Student: What surface does this antibody Fv cover on its target, a GIY-YIG domain-containing protein from a Nitrospinota bacterium?

Target: MTDSGLYAIVLSLSRPKRVKVGKRGVSDFEKGTYIYIGSGRRNLSKRIARHKRSEKTFRWHIDYFRNHCRWVGALVYTDIVDECELAMRIEKAISGARHHKRFGASDCRCKGHLVFTGVTAEAAMRMIEYKI

Starting binder: VH: EVQLVESGGGLVKPGGSLKLSCTASGFTFSKFHMSWVRQTPEKRLEWVAFIQNFNINKYYPDTVKGRFTISRDNAENTLYLQMSSLKSEDTAIYYCARVKKLQLDYWGLGTTLTVSS VL: DIQMTQSPSSLSASLGGRVTITCKASQDVLNFLAWYQHKPGKGPRLLIHYARKLHPGIPSRFSGSGSGRDYSFSISNLEPEDVATYYCLQEYKGYSFGAGTKLELK

Predicted structure:
Amino acid sequence: MTDSGLYAIVLSLSRPKRVKVGKRGVSDFEKGTYIYIGSGRRNLSKRIARHKRSEKTFRWHIDYFRNHCRWVGALVYTDIVDECELAMRIEKAISGARHHKRFGASDCRCKGHLVFTGVTAEAAMRMIEYKI
Amino acid sequence: EVQLVESGGGLVKPGGSLKLSCTASGFTFSKFHMSWVRQTPEKRLEWVAFIQNFNINKYYPDTVKGRFTISRDNAENTLYLQMSSLKSEDTAIYYCARVKKLQLDYWGLGTTLTVSS
Amino acid sequence: DIQMTQSPSSLSASLGGRVTITCKASQDVLNFLAWYQHKPGKGPRLLIHYARKLHPGIPSRFSGSGSGRDYSFSISNLEPEDVATYYCLQEYKGYSFGAGTKLELK
């Protein structure tokens, strides 16, 4: 293992929030469960650890949203190489939606890499683990 | 063929510490989550610890939280359970189990821990 | 913690017969429930997952049903190799096993 792969970060938002997300501007986030999909090459573990930390220099869309949420967990995938494929499969597995179009999708053309669901974070994580 | 071989069991006094190991073969270790489950002298099965395929998420029941630490070395295909502050009720056969899509689909034969004065 | 109440603790049945074992969870486990067979000297064997899905290689005479908090497991056309202890397991929040059901043949 070369510390490389895709990840799915599971976050829980306990109340609705208005968040300024860098250059995207202010967005409204519903109470619920959010799954953020990303990747790492030779730094996967460090990147996941960075997302978990509250203190950091903000660089990505997710950084502006992360601290409003409870960290639930992360899942790692080494057999799936396409972030957009993983996002689509997760969306299907949890009957989710990608309300924040193009979130985290700077180098692809899919709907985005942030999936929302009203299902609890624990249930969502189990559905993802079982179906994917 | 999938194999999981536990080792490191033994006799320990209350309050003591012990580290269990589980060596995996026959599958790509880093693709699977892993778990420890124990069987008590009363023949009950009790989940003890869970670790995702990387050293990222670890889960424990309240009975061992703070006393037991699960870890893994994916380069060495080895799962660990570090146990401290051992109690007589920790006496059990400890099984290493592979997790696939939440399921404990392969188990080792176990290693015995006895905690006794 | 989710507690699993498994019934009965033991069963005696005839070859070719049918048995049913039940498990009740202390809260909804959303079908994240499995059934295991355990024979002395071996690790437990997965039979049923996601409440009702047969694990590959397991005969169709094993079946599972239920939802929410209430789950059932059945063996039909009992064979001598079915003598074992059977456990339910919830997989929704950590893992919690039922106390087991020992199956014997008459």

Tutor: It covers a strand, a neighboring helix and the C-terminal helix. All structures here are modelled, and binding effects are predicted from them, not measured. H: and L: mark the binder's heavy and light chains, target residues have no prefix, and numbering is sequential along each chain.

Student: H:Lys31 forms a salt bridge with Asp79, H:Asn57 hydrogen-bonds to Ala74's backbone, and H:Lys101 rests on Tyr130. Following H:Lys31 to Ser, H:Asn57 to Glu and H:Lys101 to Arg, how does binding compare?

Tutor: It is predicted to improve, making this mutant the running best. The salt bridge goes, H:Arg101 stays on Tyr130, and H:Glu57 hydrogen-bonds to Trp71. That bond may help, though no edit is isolated.

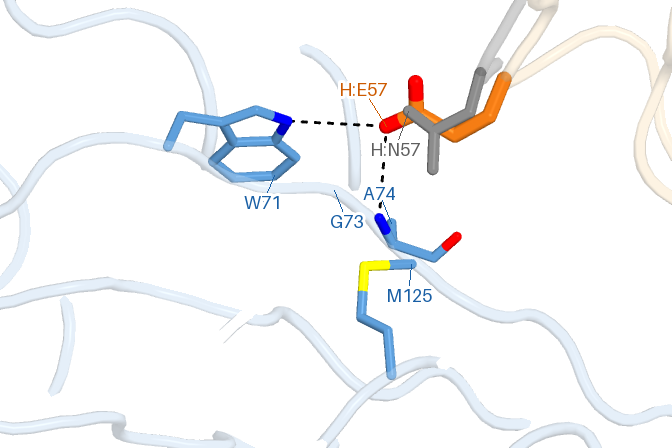
H:Asn57 to Glu near Trp71 and Ala74, with the old side chain gray, the new orange and target residues blue. Here and below, any dashes link polar atoms that lie close in one sampled model; the discussion ignores those that don't recur across predictions.

Student: H:Ile56 touches Ser45 and Ile48, and L:Phe32 touches Arg126, Met127 and Tyr130, which H:Arg101 also meets and L:Lys53 grazes. Can I order H:Ile56 to Leu, H:Arg101 to Lys, L:Phe32 to Tyr and L:Lys53 to Trp without losing binding?

Tutor: No, predicted binding drops sharply. No reliable complex emerges, so contacts cannot explain why.

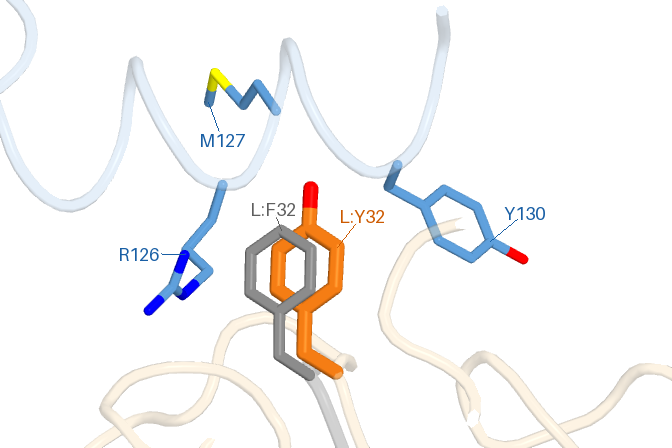
L:Phe32 to Tyr beside Arg126, Met127 and Tyr130.

Student: H:Phe54 contacts Leu44, Val76 and Thr78; L:Tyr92 contacts Glu122, Ala123 and Arg126; H:Lys58 has no stable partner. Do H:Phe54 to Leu, H:Ile56 to Val, H:Lys58 to Ile and L:Tyr92 to Phe strengthen binding?

Tutor: Yes, stronger binding is predicted, and all four carry forward. H:Leu54 keeps Val76 and Thr78, H:Val56 meets Ile48 and Val76, and L:Phe92 preserves tyrosine's contacts, although H:Glu57 loses its Trp71 bond. Smaller hydrophobic side chains may fit better around Val76.

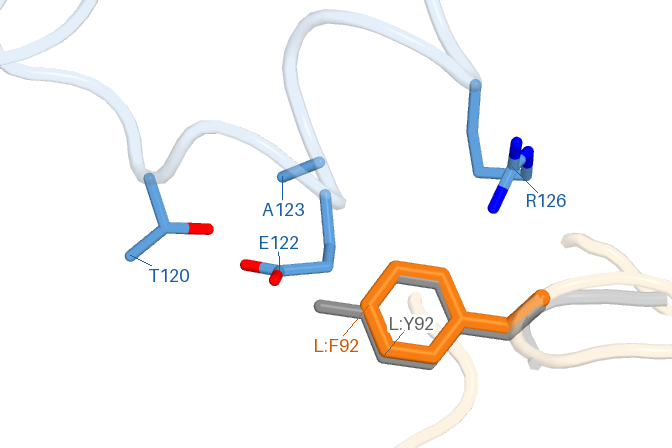
L:Tyr92 to Phe beside Glu122, Ala123 and Arg126.

Student: L:Arg52 makes no lasting target contact. How does L:Arg52 to Ser compare?

Tutor: Predicted binding is comparable, so the running best stays. Serine doesn't engage the target either, which probably explains it.

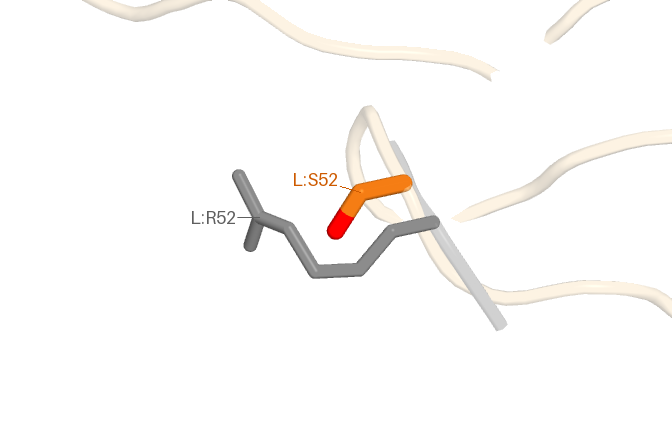
L:Arg52 to Ser, with no target residue close enough to draw.

Student: H:Val56 sits against Ile48 and Val76, while L:Phe32 and L:Tyr50 share Tyr130. Can I safely order H:Val56 to Ala, L:Phe32 to Leu and L:Tyr50 to Arg?

Tutor: No, binding likely falls steeply. There is no trustworthy pose, but removing two rings and shortening valine may cost packing on both patches.

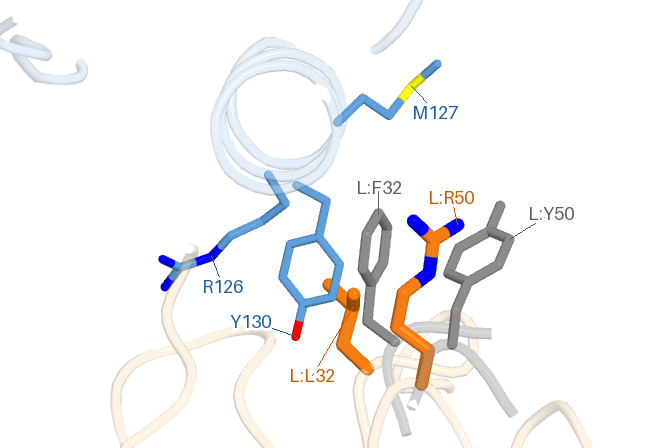
L:Phe32 to Leu and L:Tyr50 to Arg near Arg126, Met127 and Tyr130.

Student: H:Asn53 brushes Val76 and Thr78. Does H:Asn53 to His, with L:Phe32 to Glu and L:Lys53 to Met beside Tyr130, bring stronger binding?

Tutor: No, computed binding weakens greatly, and the binder's placement is uncertain. A carboxylate may be a poor substitute for a ring against Met127 and Tyr130.

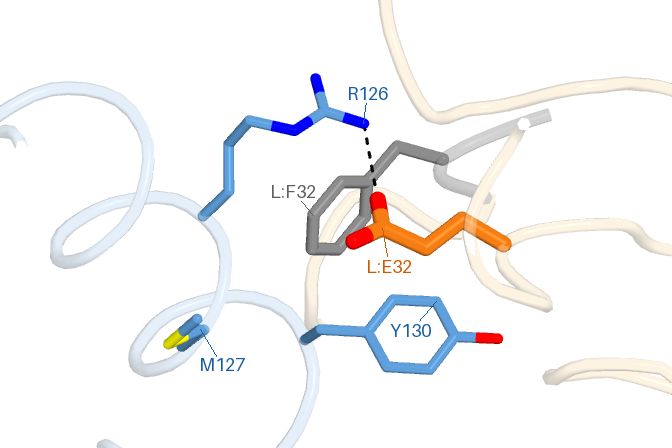
L:Phe32 to Glu beside Arg126, Met127 and Tyr130.

Student: How does the binder fare after H:Leu54 to Val, at the Val76 contact, plus L:Phe32 to Trp and L:Tyr50 to Phe, at Tyr130?

Tutor: Far worse in the prediction, with no dependable structure. Tryptophan might crowd the helix, but the other edits could also be responsible.

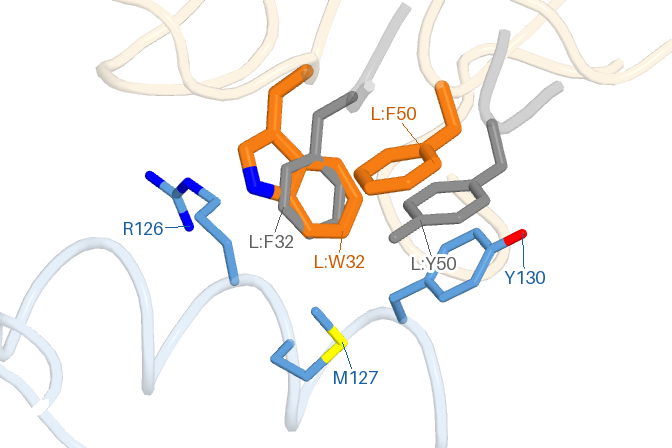
L:Phe32 to Trp and L:Tyr50 to Phe near Arg126, Met127 and Tyr130.

Student: Can I order L:Phe32 to Tyr alone without losing binding, given that ring's contacts with Arg126, Met127 and Tyr130?

Tutor: Yes, binding is expected to hold steady, though the running best keeps phenylalanine. Tyrosine retains Arg126 and Tyr130 but loses Met127. This edit alone therefore seems unlikely to explain the drop in the earlier mutant containing it.

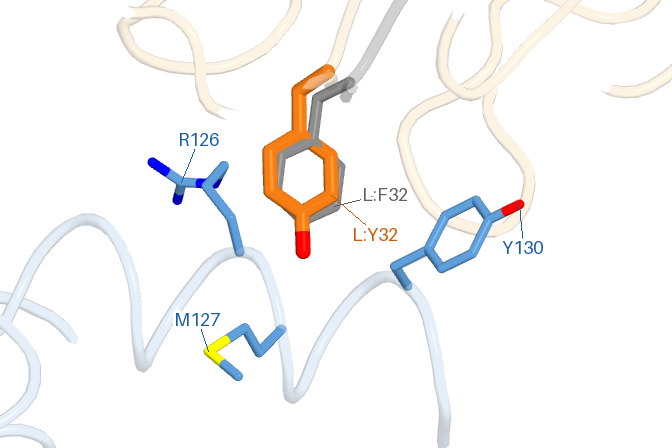
L:Phe32 to Tyr with Arg126, Met127 and Tyr130.

Student: H:Glu57 lies on Gly73 and bonds to Ala74's backbone, while L:Phe92 covers Glu122, Ala123 and Arg126. Do H:Glu57 to Leu and L:Phe92 to Gly, with L:Phe32 to Ser and L:Tyr50 to Phe at Tyr130, strengthen binding?

Tutor: No, predicted binding is much weaker, and no convincing pose appears. Stripping two rings from around Arg126 plausibly removes too much packing surface.

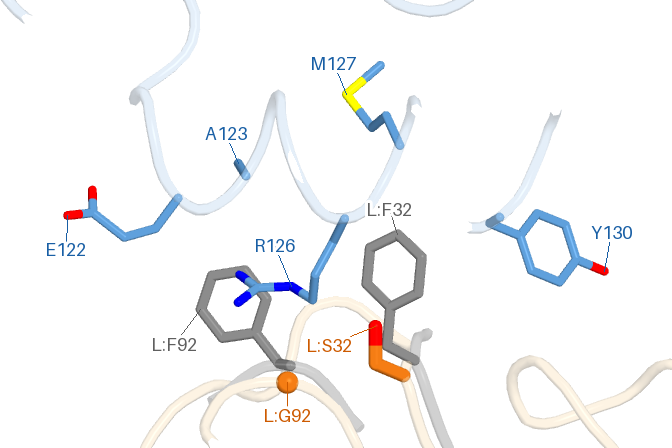
L:Phe92 to Gly and L:Phe32 to Ser near Ala123, Arg126 and Tyr130.

Student: L:Glu91 skims Arg126, beside L:Phe92. How does binding compare following L:Glu91 to Asp, L:Phe92 to Gln, H:Asn53 to Leu near Val76, and L:Tyr50 to Val at Tyr130?

Tutor: It is computed to be far worse. Without a reliable complex, lost aromatic packing is only a possible reason.

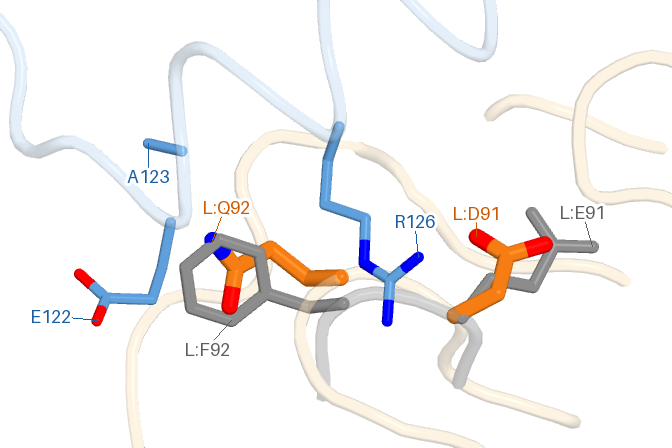
L:Phe92 to Gln and L:Glu91 to Asp near Glu122, Ala123 and Arg126.

Student: H:Asn55 has no consistent target contact. Can I order H:Asn55 to Ser without worrying?

Tutor: Yes, binding is predicted to improve, and this becomes the running best. Serine has no consistent contact either, so the contacts leave the gain unexplained.

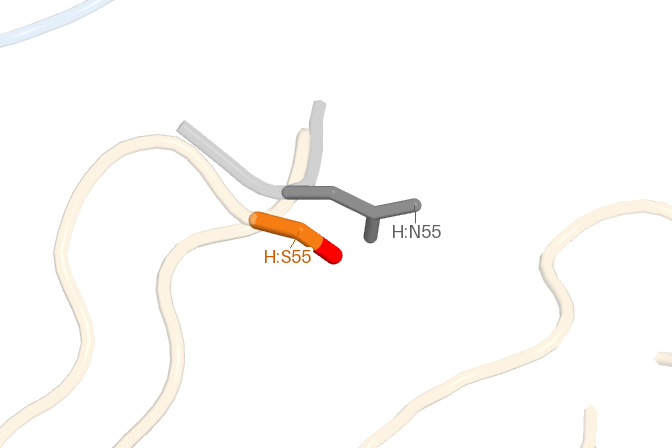
H:Asn55 to Ser, with no target residue within drawing range.

Student: H:Gln103 and L:Lys53 only graze Tyr130, as L:Glu91 does Arg126. Do H:Gln103 to Lys, L:Lys53 to Asn and L:Glu91 to Leu bring stronger binding?

Tutor: Yes, modelled binding strengthens, and all three are kept. L:Asn53 hydrogen-bonds to Tyr130, while H:Arg101 gains a bond to that residue's backbone and packing against Ile132. H:Lys103 and L:Leu91 contact little. Better polar pairing around Tyr130 may underlie the joint gain.

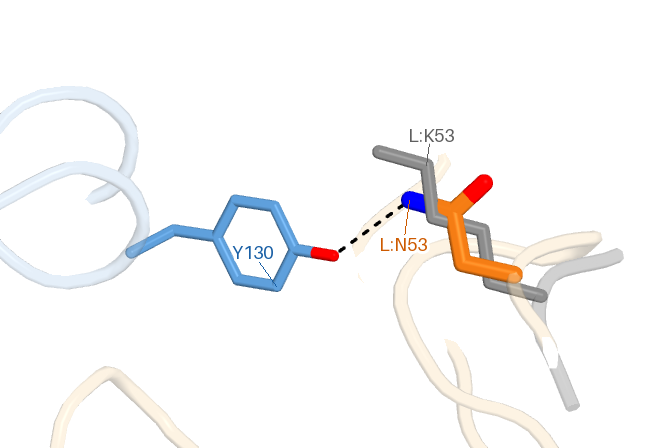
L:Lys53 to Asn beside Tyr130.

Student: L:Asn53 and framework residue L:His49 both hydrogen-bond to Tyr130, H:Leu54 covers Val76 and Thr78, and H:Ser30 has no regular partner. How does a mutant with H:Ser30 to His, H:Leu54 to Val, L:His49 to Val and L:Asn53 to Leu compare?

Tutor: It is predicted to bind comparably, so the running best stands. The pose changes, however: L:Leu53 lies against Met125, Arg126 and Glu129, L:Val49 brushes Glu129, and neither edited heavy-chain residue holds a contact. New packing may offset the lost bonds.

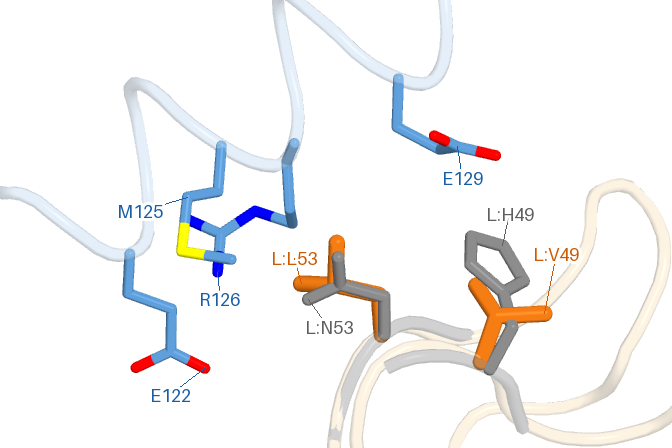
L:Asn53 to Leu and L:His49 to Val near Met125, Arg126 and Glu129, with the old binder laid onto the new pose.

Student: H:Ser31 now lacks a steady contact, H:Leu54 and H:Val56 share Val76, and H:Glu57 bonds to Ala74. Can I safely order the reversions H:Ser31 to Lys, H:Leu54 to Phe, H:Val56 to Ile and H:Glu57 to Asn?

Tutor: No, predicted binding drops. H:Lys31 touches Asp79 again, but H:Ile56 misses Val76, and H:Gln52 loses its bond to Ala74's backbone. The bulkier loop may sit less snugly on the strand.

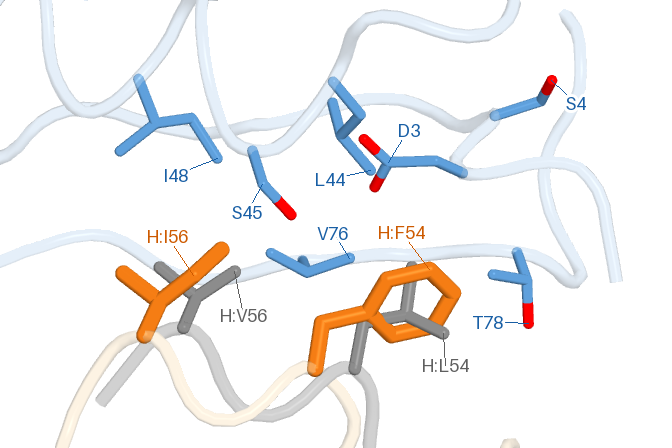
H:Leu54 to Phe and H:Val56 to Ile near Ile48, Val76 and Thr78.

Student: Does H:Ser31 to Lys strengthen binding when joined by H:Asn53 to Tyr and H:Leu54 to Asp, both by Val76 and Thr78, and L:Phe92 to Glu, at the Glu122 contact?

Tutor: No, computed binding is far weaker, with no credible pose. Carboxylates facing nonpolar Val76 and acidic Glu122 are plausible causes.

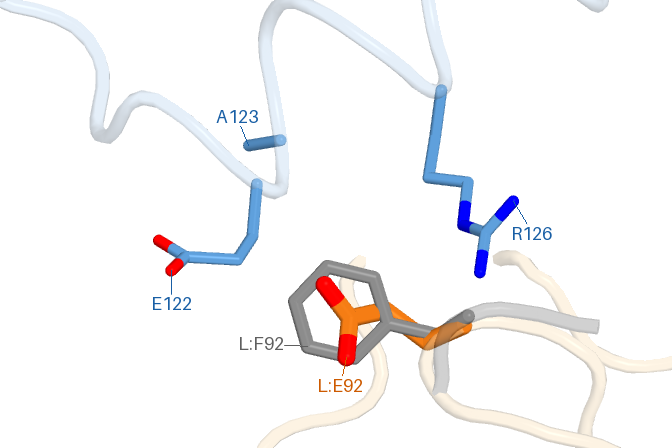
L:Phe92 to Glu beside Glu122, Ala123 and Arg126.

Student: Which design is best overall?

Tutor: The mutant that adds H:Lys103, L:Asn53 and L:Leu91 to the earlier retained edits. Its interface is confidently modelled, and its predicted binding is far better than the starting binder's.

Final binder: VH: EVQLVESGGGLVKPGGSLKLSCTASGFTFSSFHMSWVRQTPEKRLEWVAFIQNLSVEIYYPDTVKGRFTISRDNAENTLYLQMSSLKSEDTAIYYCARVKRLKLDYWGLGTTLTVSS VL: DIQMTQSPSSLSASLGGRVTITCKASQDVLNFLAWYQHKPGKGPRLLIHYARNLHPGIPSRFSGSGSGRDYSFSISNLEPEDVATYYCLQLFKGYSFGAGTKLELK

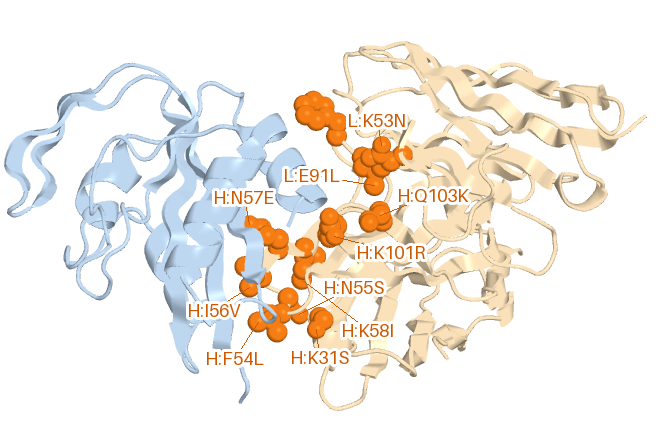
The final complex, with the target pale blue, the binder pale orange and side chains that differ from the start as orange spheres.

Student: What does this target want from a binder?

Tutor: Around Ile48, Val76 and Thr78, the predictions favor modest hydrophobic side chains, H:Leu54 and H:Val56, with polar H:Gln52 and H:Glu57 bonding to Ala74's backbone. Along the C-terminal helix they favor the rings of L:Phe32, L:Tyr50 and L:Phe92, alongside H:Leu102, while L:His49, L:Asn53 and H:Arg101 supply hydrogen bonds to Tyr130. They also prefer H:Ser55, for unclear reasons.

Tyrosine is tolerated in place of L:Phe32, but the predictions argue against replacing those rings with small, polar or charged residues, or putting bulk or charge against Val76. Those warnings come from combined edits, so each substitution's share remains uncertain.